Engineer: The target is the MTTase N-terminal domain of RimO, the ribosomal protein uS12 methylthiotransferase of Alkaliphilus oremlandii. The site spans two helical stretches and their adjoining loops.

Target: MNVGFISLGCSKNLVVTEEIIGLFKSNHFNIVNKKEDAEIIVINTCGFIESAKQEAINTILEMAKLKNNKCKYLIVAGCLVQRYKKELEKAIPEVDLFISISEYKQIWKEIENLLD

Starting antibody Fv: VH: DVQLQESGPSLVKPSQTLSLTCSVTGDSIDIVAQSWIRKFPGNRLEYMGYVRFRGKTYYNPSLKSRISITRDTSKNQYYLDLNSVTTEDTATYYCANGIGDYWGQGTLVTVSA VL: DIVLTQSPATLSVTPGNSVSLSCRASQSVSDSLHWYQQKSHESPRLLIKYASTRASGIPSRFRGRGRGTRFRLSINSVETEDFGMYFCQQSSSDPLTFGGGTKLEIK

In silico complex, binder last:
Amino acid sequence: MNVGFISLGCSKNLVVTEEIIGLFKSNHFNIVNKKEDAEIIVINTCGFIESAKQEAINTILEMAKLKNNKCKYLIVAGCLVQRYKKELEKAIPEVDLFISISEYKQIWKEIENLLD
Amino acid sequence: DVQLQESGPSLVKPSQTLSLTCSVTGDSIDIVAQSWIRKFPGNRLEYMGYVRFRGKTYYNPSLKSRISITRDTSKNQYYLDLNSVTTEDTATYYCANGIGDYWGQGTLVTVSA
Amino acid sequence: DIVLTQSPATLSVTPGNSVSLSCRASQSVSDSLHWYQQKSHESPRLLIKYASTRASGIPSRFRGRGRGTRFRLSINSVETEDFGMYFCQQSSSDPLTFGGGTKLEIK
């Protein structure tokens, strides 16, 4: 099963993304660079400043278009979700899972539950 | 520090079920995929299958009708059942996790009348 | 099934010399190719994951390269402990498959 990753913002998000990638790899998922080939897309967001918030929202909307093709699961995590979860859930119903938790083990637990 | 150890019979009669246990210490089996791999006489390796989080399994199509991989997360063990064995199933059986970061020592299983 | 063809079947080398082992896939596996070492009476040991990343604790004399259908494992300055079997394995497509192995032996 193909998985695509987008990590937005700070180096802290990159470290969390690398941990999640390792867990997918260790469960025999294939990591792909081309999001059009991904059946699972994970976006790890940062929203500390307005430009980062807009970038994150634009990225989510762009990836939501791929739900009309190969993408089966669209997952959004990070601090943007912590602040705006309810609004994002209403505005972008294409997202299968919004994760407001920032710790990678808890993020992975949520992903496991979704993919059950 | 992760350790895996295979256990089970070393001799199985044809038509019986081969049953093996992999005991895992140092990490939970509920995190990464847990695999069974066998090595035939003559150094040929075959990937038999795996079980991942939430108990989801993949079986090699060549074995799909005969193989079952199960687990008990409370004991941190996972199991191989291979039904209707023949002498062609004589091999060394390994358990491994993830992409093969850790392997058990292997157990030789001989199928003979 | 993706067939992995390893060559040569046997490679004889004097300790201190360098060698290169080949693995060719019947179709592209991208970078989802891994290398294992297995010495007599031991379990396989992961050397290289995803074509070029050394596994934890693997000496820097082991180097992997390749992408797609052609992969190589290099061992610079072979040591006596390096003799044994070497297998490639792909994780791009089910079923997962191993190559037939290369035996590295003392010349």
């Amino acid at each position: 099963m193909n998985v695509g990753f987008i990590s937005l913002g700070c180096s802290k998000n990159l470290v969390v993304t690398e941990e999640i990638i390792g867990l997918f790899k260790s469960n025999h998922f294939n990591i792909v660079n081309k999001k059009e080939d991904a059946e699972i897309i994970v976006i790890n967001t940062c929203g500390f400043i307005e430009s980062a918030k807009q970038e994150a929202i634009n990225t989510i909307l762009e990836m939501a278009k791929l739900k009309n093709n190969k993408c089966k699961y669209l997952i959004v995590a990070g601090c943007l979700v912590q602040r705006y979860k309810k609004e994002l859930e209403k505005a972008i119903p294409e997202v299968d899972l919004f994760i407001s938790i920032s710790e990678y083990k808890q993020i992975w637990k949520e992903i496991e539950n979704l993919l059950d | 520090d992760v350790q895996l150890q295979e256990s089970g019979p070393s001799l199985v009669k044809p038509s019986q079920t081969l049953s093996l246990t992999c005991s895992v210490t140092g990490d939970s089996i509920d995190i990464v995929a847990q695999s069974w791999i066998r090595k035939f006489p003559g150094n040929r390796l075959e990937y038999m299958g795996y079980v991942r989080f939430r108990g989801k399994t993949y079986y090699n199509p060549s074995l799909k009708s005969r193989i079952s991989i199960t687990r008990d997360t409370s004991k941190n063990q996972y199991y191989l059942d291979l039904n209707s064995v023949t002498t062609e199933d004589t091999a060394t059986y390994y358990c491994a996790n993830g992409i093969g970061d850790y392997w058990g020592q292997g157990t030789l299983v001989t199928v003979s009348a | 099934d993706i067939v992995l063809t390893q060559s040569p079947a046997t490679l004889s080398v004097t300790p201190g010399n360098s060698v290169s082992l080949s693995c060719r896939a019947s179709q592209s596996v991208s970078d989802s190719l891994h290398w294992y070492q297995q010495k007599s009476h031991e379990s396989p040991r992961l050397l290289i994951k995803y074509a070029s990343t050394r596994a934890s604790g693997i000496p820097s004399r082991f180097r992997g390269r390749g992408r797609g259908t052609r992969f190589r494992l290099s061992i610079n300055s072979v040591e006596t402990e390096d003799f044994g079997m070497y297998f490639c394995q792909q994780s791009s497509s089910d079923p997962l498959t191993f190559g037939g192995g290369t035996k590295l032996e003392i010349k």

Analyst: Every structure and outcome here is a model's prediction, not an experimental result. H: and L: mark the binder's heavy and light chains, each numbered sequentially; unprefixed residues are the target's.

Engineer: Round one pairs H:S35L with H:F53I. H:S35 grazes H28, while H:F53 in CDR-H2 lies against N27, F29, W108, E112 and L115. My colleague expects poorer binding than the start. Do you?

Analyst: Yes, predicted binding is far poorer. No reliable pose emerges. Isoleucine may cover that broad patch badly, but neither swap is isolated.

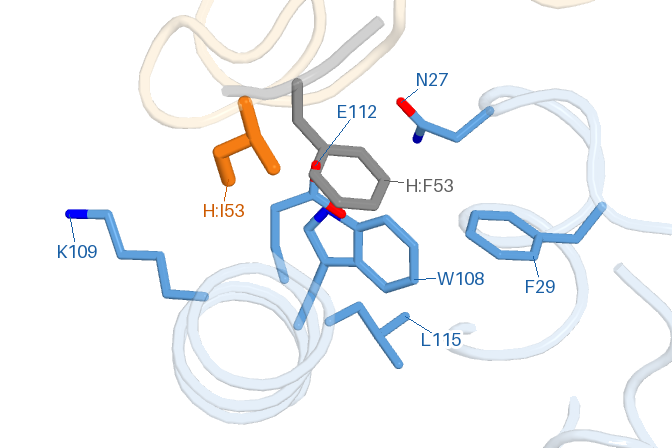
H:F53I near F29, W108 and L115, with the old side chain gray, the new orange and target residues blue. Dashes in these pictures mark polar contacts in a single prediction; the text counts only contacts that most of the models share.

Engineer: H:Y50 in CDR-H2 rests against H28. Tell me what H:Y50S does to affinity.

Analyst: It lowers predicted affinity, and the binder's placement becomes uncertain. Serine is probably too short to replace the ring against that histidine.

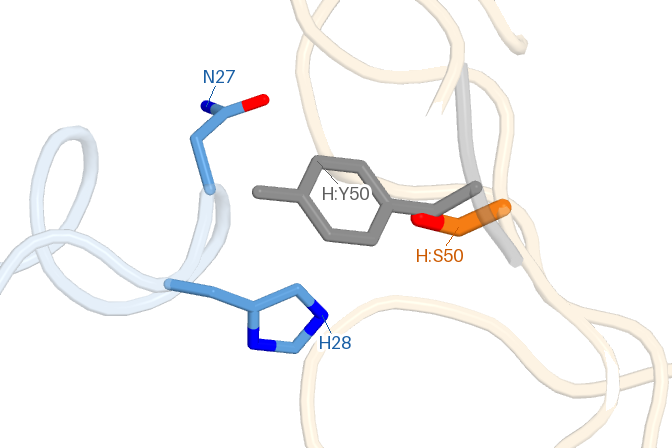
H:Y50S beside N27 and H28.

Engineer: Is H:Y50R with H:R54H a downgrade? Besides that H28 contact, it involves H:R54's hydrogen bond to N113 and salt bridge to D116.

Analyst: Yes, a predicted downgrade, without a dependable pose. Losing either the tyrosine ring or the charge facing D116 could explain it.

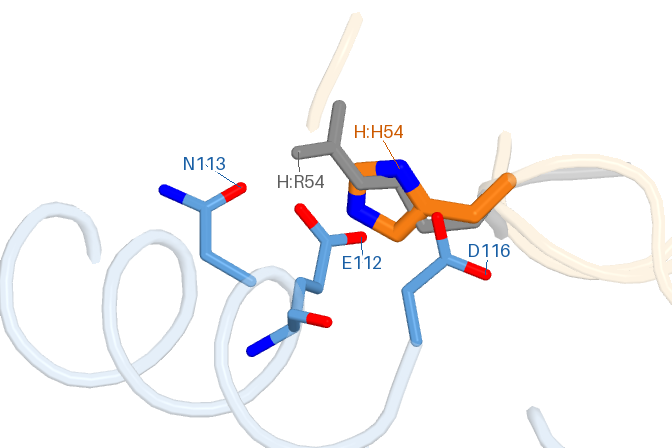
H:R54H beside E112, N113 and D116.

Engineer: How would H:A33S with H:R52A change engagement? H:A33 in CDR-H1 hydrogen-bonds through its backbone to S26 and N27, and H:R52 leans on N27 and F29.

Analyst: Modelled engagement weakens greatly, leaving no clear arrangement. Alanine removes most of the arginine's packing surface, and serine may disturb a snug backbone fit.

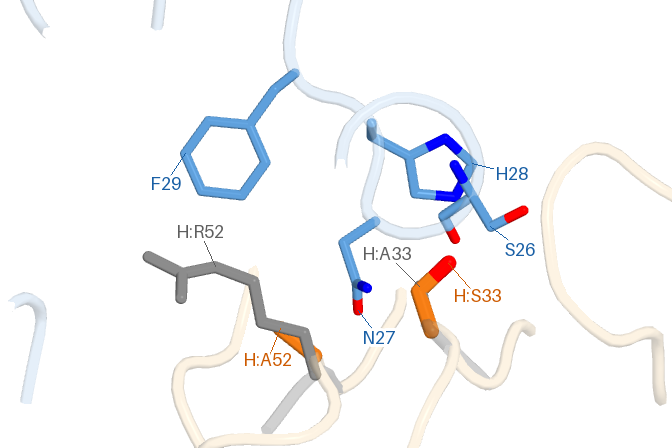
H:A33S and H:R52A laid onto the earlier pose, with S26, N27, H28 and F29.

Engineer: H:F53Y alone adds a hydroxyl to the ring touching F29, W108 and L115. Is binding poorer, as my colleague thinks?

Analyst: Yes, far poorer in the prediction. The hydroxyl may fit badly in that largely nonpolar patch, though there is no trustworthy structure to confirm it.

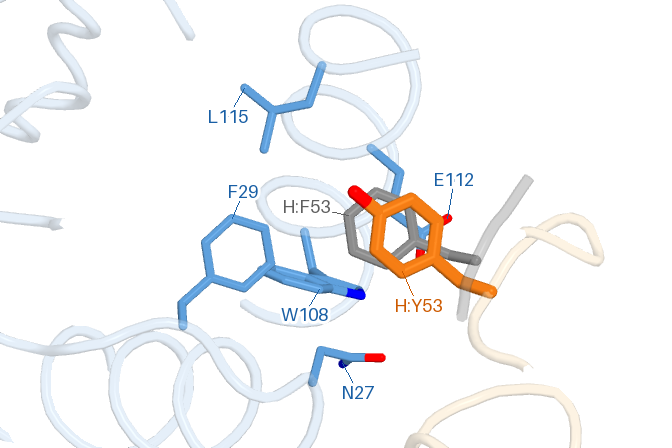
H:F53Y among N27, F29, W108, E112 and L115.

Engineer: What happens to affinity with H:A33S and L:S92A? The alanine sits against N27, and L:S92 in CDR-L3 just brushes N30.

Analyst: Computed affinity falls sharply, and the pose is unresolved. Both rounds containing H:A33S fare badly, which casts suspicion on it without isolating it.

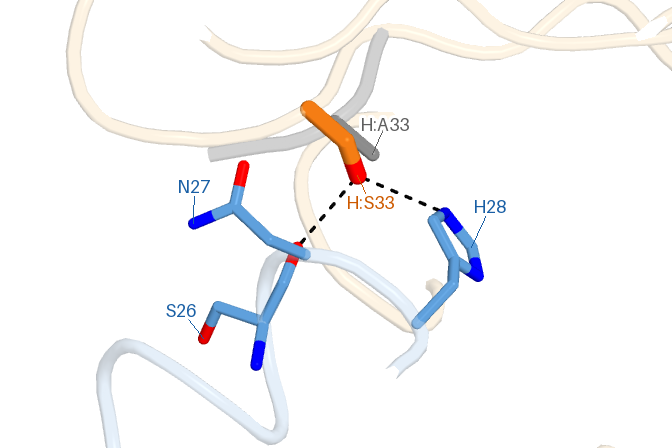
H:A33S beside S26, N27 and H28.

Engineer: H:I31 in CDR-H1 makes a backbone hydrogen bond to N27. Should we consider H:I31L a downgrade?

Analyst: No, a predicted upgrade, and it becomes the running best. Leucine keeps that bond and adds packing against L23 and W108, while H:S28 gains a hydrogen bond to K105. Branching farther from the backbone probably helps leucine reach this hydrophobic surface.

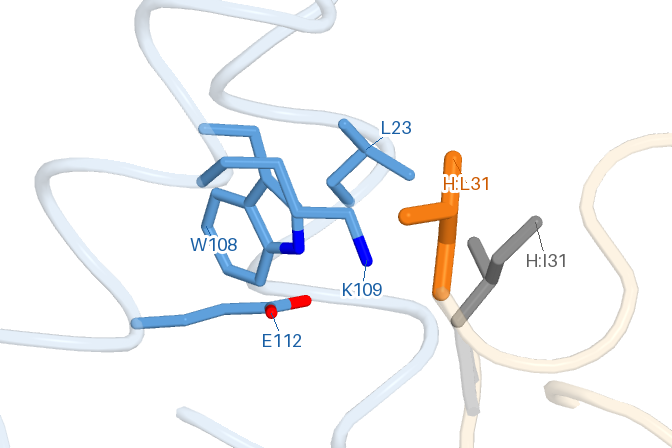
H:I31L with L23, W108, K109 and E112.

Engineer: How does engagement respond to H:F53R plus L:S91N? The phenylalanine covers the patch around W108 and E112, and L:S91 scarcely reaches H28.

Analyst: It strengthens in the model, and both swaps carry forward. H:R53 lies along K109 and forms a salt bridge with E112, while L:N91 contacts and hydrogen-bonds to H28. Elsewhere, H:R52 gains a salt bridge to D116 and H:L31 reaches K109, though the H:S28 bond disappears. The new polar pairings plausibly outweigh the lost ring, but the credit cannot be divided.

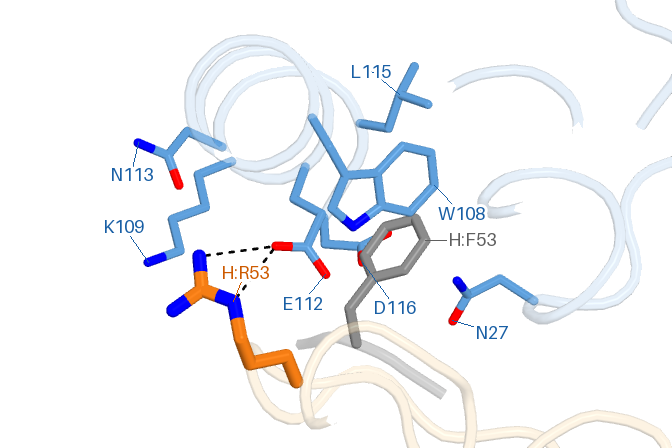
H:F53R with W108, K109, E112 and D116.

Engineer: My colleague suspects H:L31E with L:S92W binds more poorly. H:L31 now touches L23, K105, W108 and K109, and L:S92 has a backbone hydrogen bond to N30. Your opinion?

Analyst: The prediction agrees with your colleague. H:E31 retains L23 and W108 but loses both lysines, despite its opposite charge. L:W92 keeps the backbone bond and adds packing against N30. The leucine's site seems to favor nonpolar bulk, although tryptophan could share the blame.

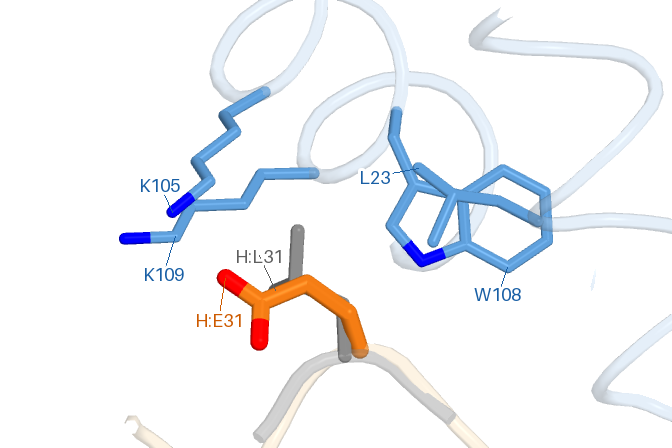
H:L31E among L23, K105, W108 and K109.

Engineer: Tell me what H:L31I with H:R52K does to affinity. The leucine sits against L23 and W108; H:R52 bonds to N27's backbone, touches F29 and pairs with D116.

Analyst: Expected affinity drops steeply, with no convincing pose. This reverses the helpful leucine swap, and lysine may not reproduce arginine's spread of hydrogen bonds.

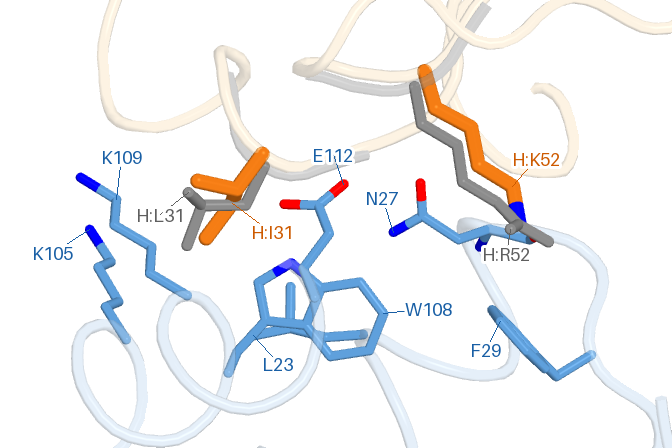
H:L31I and H:R52K with L23, N27, F29 and W108.

Engineer: Is H:V32Q with H:R52K a step down? H:V32 rests on S26, and the arginine spans N27, F29 and D116.

Analyst: Yes, a large predicted step down, and the docking is uncertain. The recurring lysine suggests charge alone is insufficient there, but glutamine might also crowd S26.

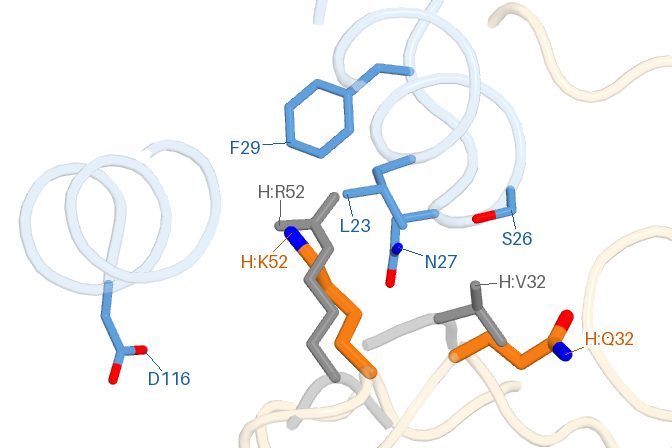
H:R52K and H:V32Q with S26, N27, F29 and D116.

Engineer: How would H:V32P with L:S92R alter engagement? The valine touches S26, and the serine's backbone bonds to N30.

Analyst: Predicted engagement strengthens, making this the running best. H:P32 stays against S26, while L:R92 keeps the bond and adds packing against N30. H:R53 now sits close to the like-charged K109. Proline may stiffen CDR-H1, or the added N30 contact may help; the pair leaves that open.

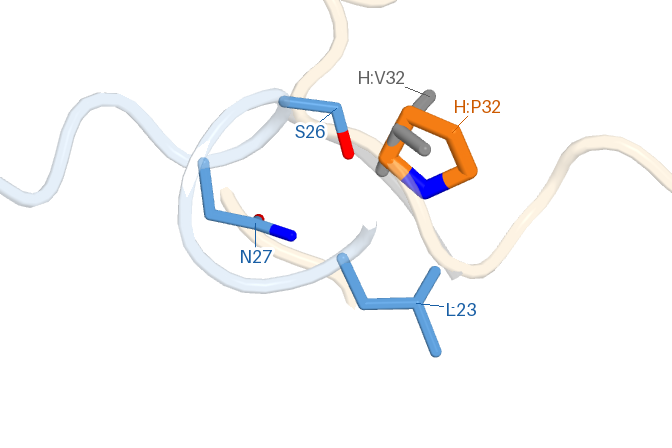
H:V32P near L23, S26 and N27.

Engineer: H:Y50 meets H28, and H:R53 touches K109 and pairs with E112. Does H:Y50F with H:R53K bind more poorly, as my colleague believes?

Analyst: Yes, computed binding is much poorer, with no settled pose. Both swaps are conservative, so the tyrosine's hydroxyl or the arginine's geometry may matter. The contacts don't say which.

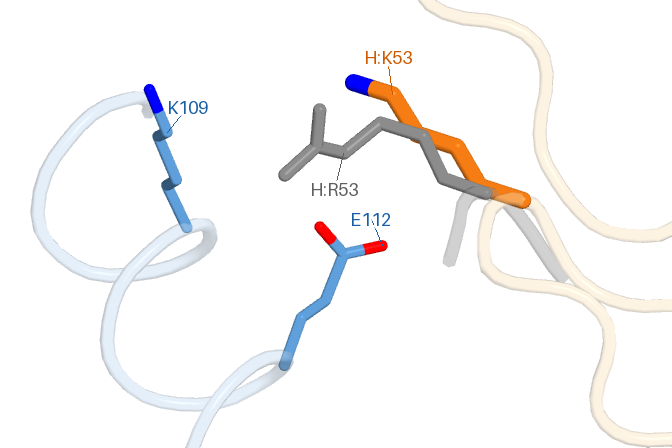
H:R53K beside K109 and E112.

Engineer: What do H:R52V and L:N91H do to affinity? The arginine contacts N27, F29 and D116, and the asparagine hydrogen-bonds to H28.

Analyst: They greatly lower predicted affinity, and no credible complex appears. Valine cannot form the salt bridge, and histidine may not match asparagine's fit against H28.

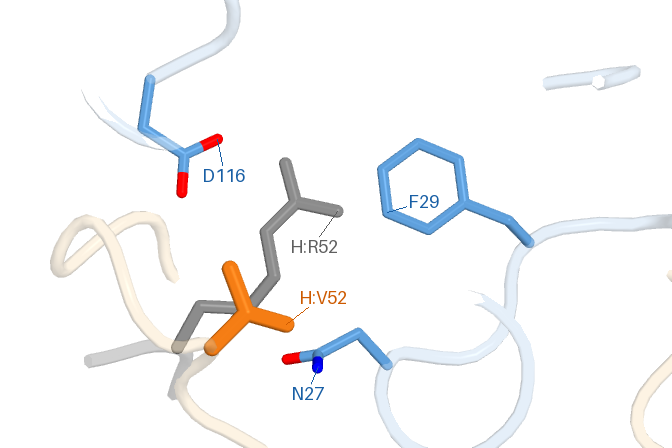
H:R52V laid onto the earlier pose, with N27, F29 and D116.

Engineer: H:G98 in CDR-H3 now only skims S26 and H28. Would H:G98D count as a downgrade?

Analyst: Yes, a severe one in the model, which cannot place the binder reliably. There may be no room for a charged side chain, or the loop may need glycine's backbone freedom.

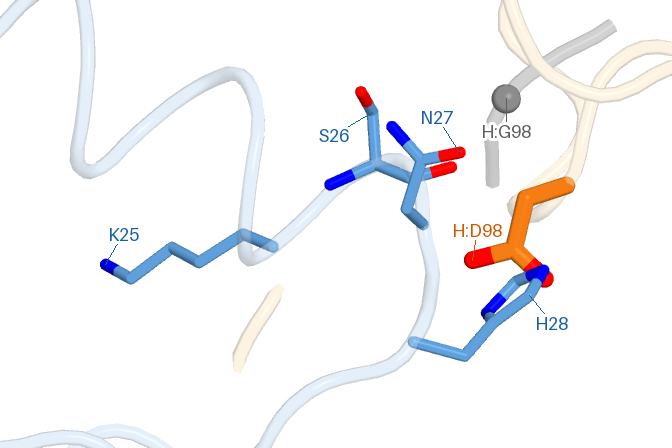
H:G98D near K25, S26, N27 and H28.

Engineer: How would H:L31I with H:R52Y affect engagement? The leucine touches L23, W108 and the nearby lysines, while the arginine meets N27, F29 and D116.

Analyst: Modelled engagement is far weaker, with the pose in doubt. Isoleucine probably gives up packing again, and tyrosine lacks the charge to pair with D116.

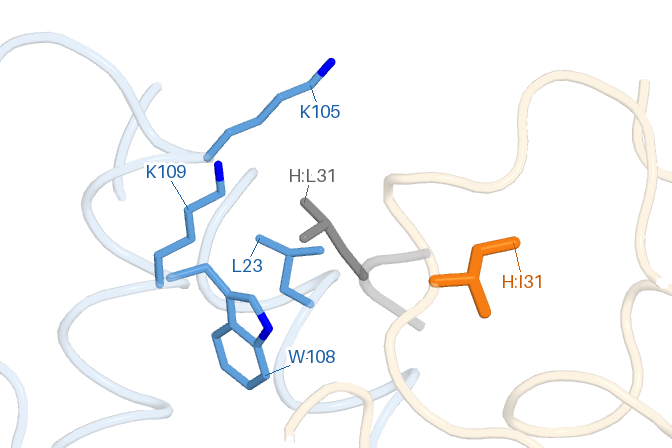
H:L31I among L23, K105, W108 and K109.

Engineer: Which design is best overall?

Analyst: The one carrying H:I31L, H:V32P, H:F53R, L:S91N and L:S92R. It is predicted to bind far better than the start, with moderate confidence in its interface.

Final design: VH: DVQLQESGPSLVKPSQTLSLTCSVTGDSIDLPAQSWIRKFPGNRLEYMGYVRRRGKTYYNPSLKSRISITRDTSKNQYYLDLNSVTTEDTATYYCANGIGDYWGQGTLVTVSA VL: DIVLTQSPATLSVTPGNSVSLSCRASQSVSDSLHWYQQKSHESPRLLIKYASTRASGIPSRFRGRGRGTRFRLSINSVETEDFGMYFCQQNRSDPLTFGGGTKLEIK

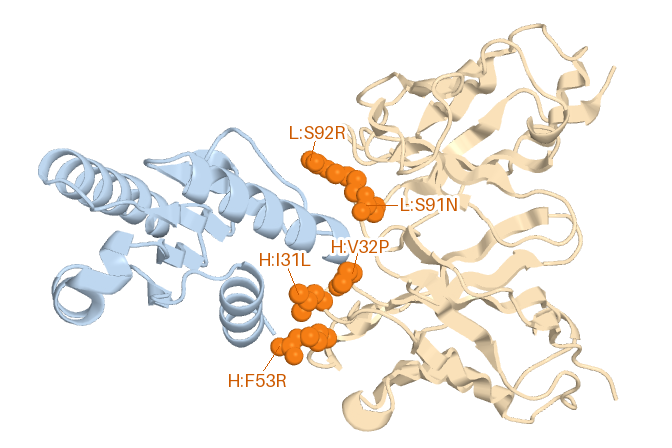
The final complex, with the target pale blue, the binder pale orange and side chains that differ from the start as orange spheres.

Engineer: What does this target want from a binder?

Analyst: The predictions favor leucine at H:31 against L23 and W108, the only gain traced to a single swap. They favor arginines at H:52, H:53 and H:54 facing the acidic stretch from E112 to D116. Along S26 and N27 they favor compact H:P32 and H:A33, with the alanine's backbone bonds intact. H28 is best surrounded by aromatic H:Y50, hydrogen-bonding L:N91 and nonpolar L:L96, with L:Y50 at K25 and L:R92 at N30.

Single swaps argue against serine at H:50, tyrosine at H:53 and aspartate at H:98. Paired swaps argue less directly against glutamate at H:31, serine at H:33 and replacing those arginines, even with lysine at H:52 or H:53.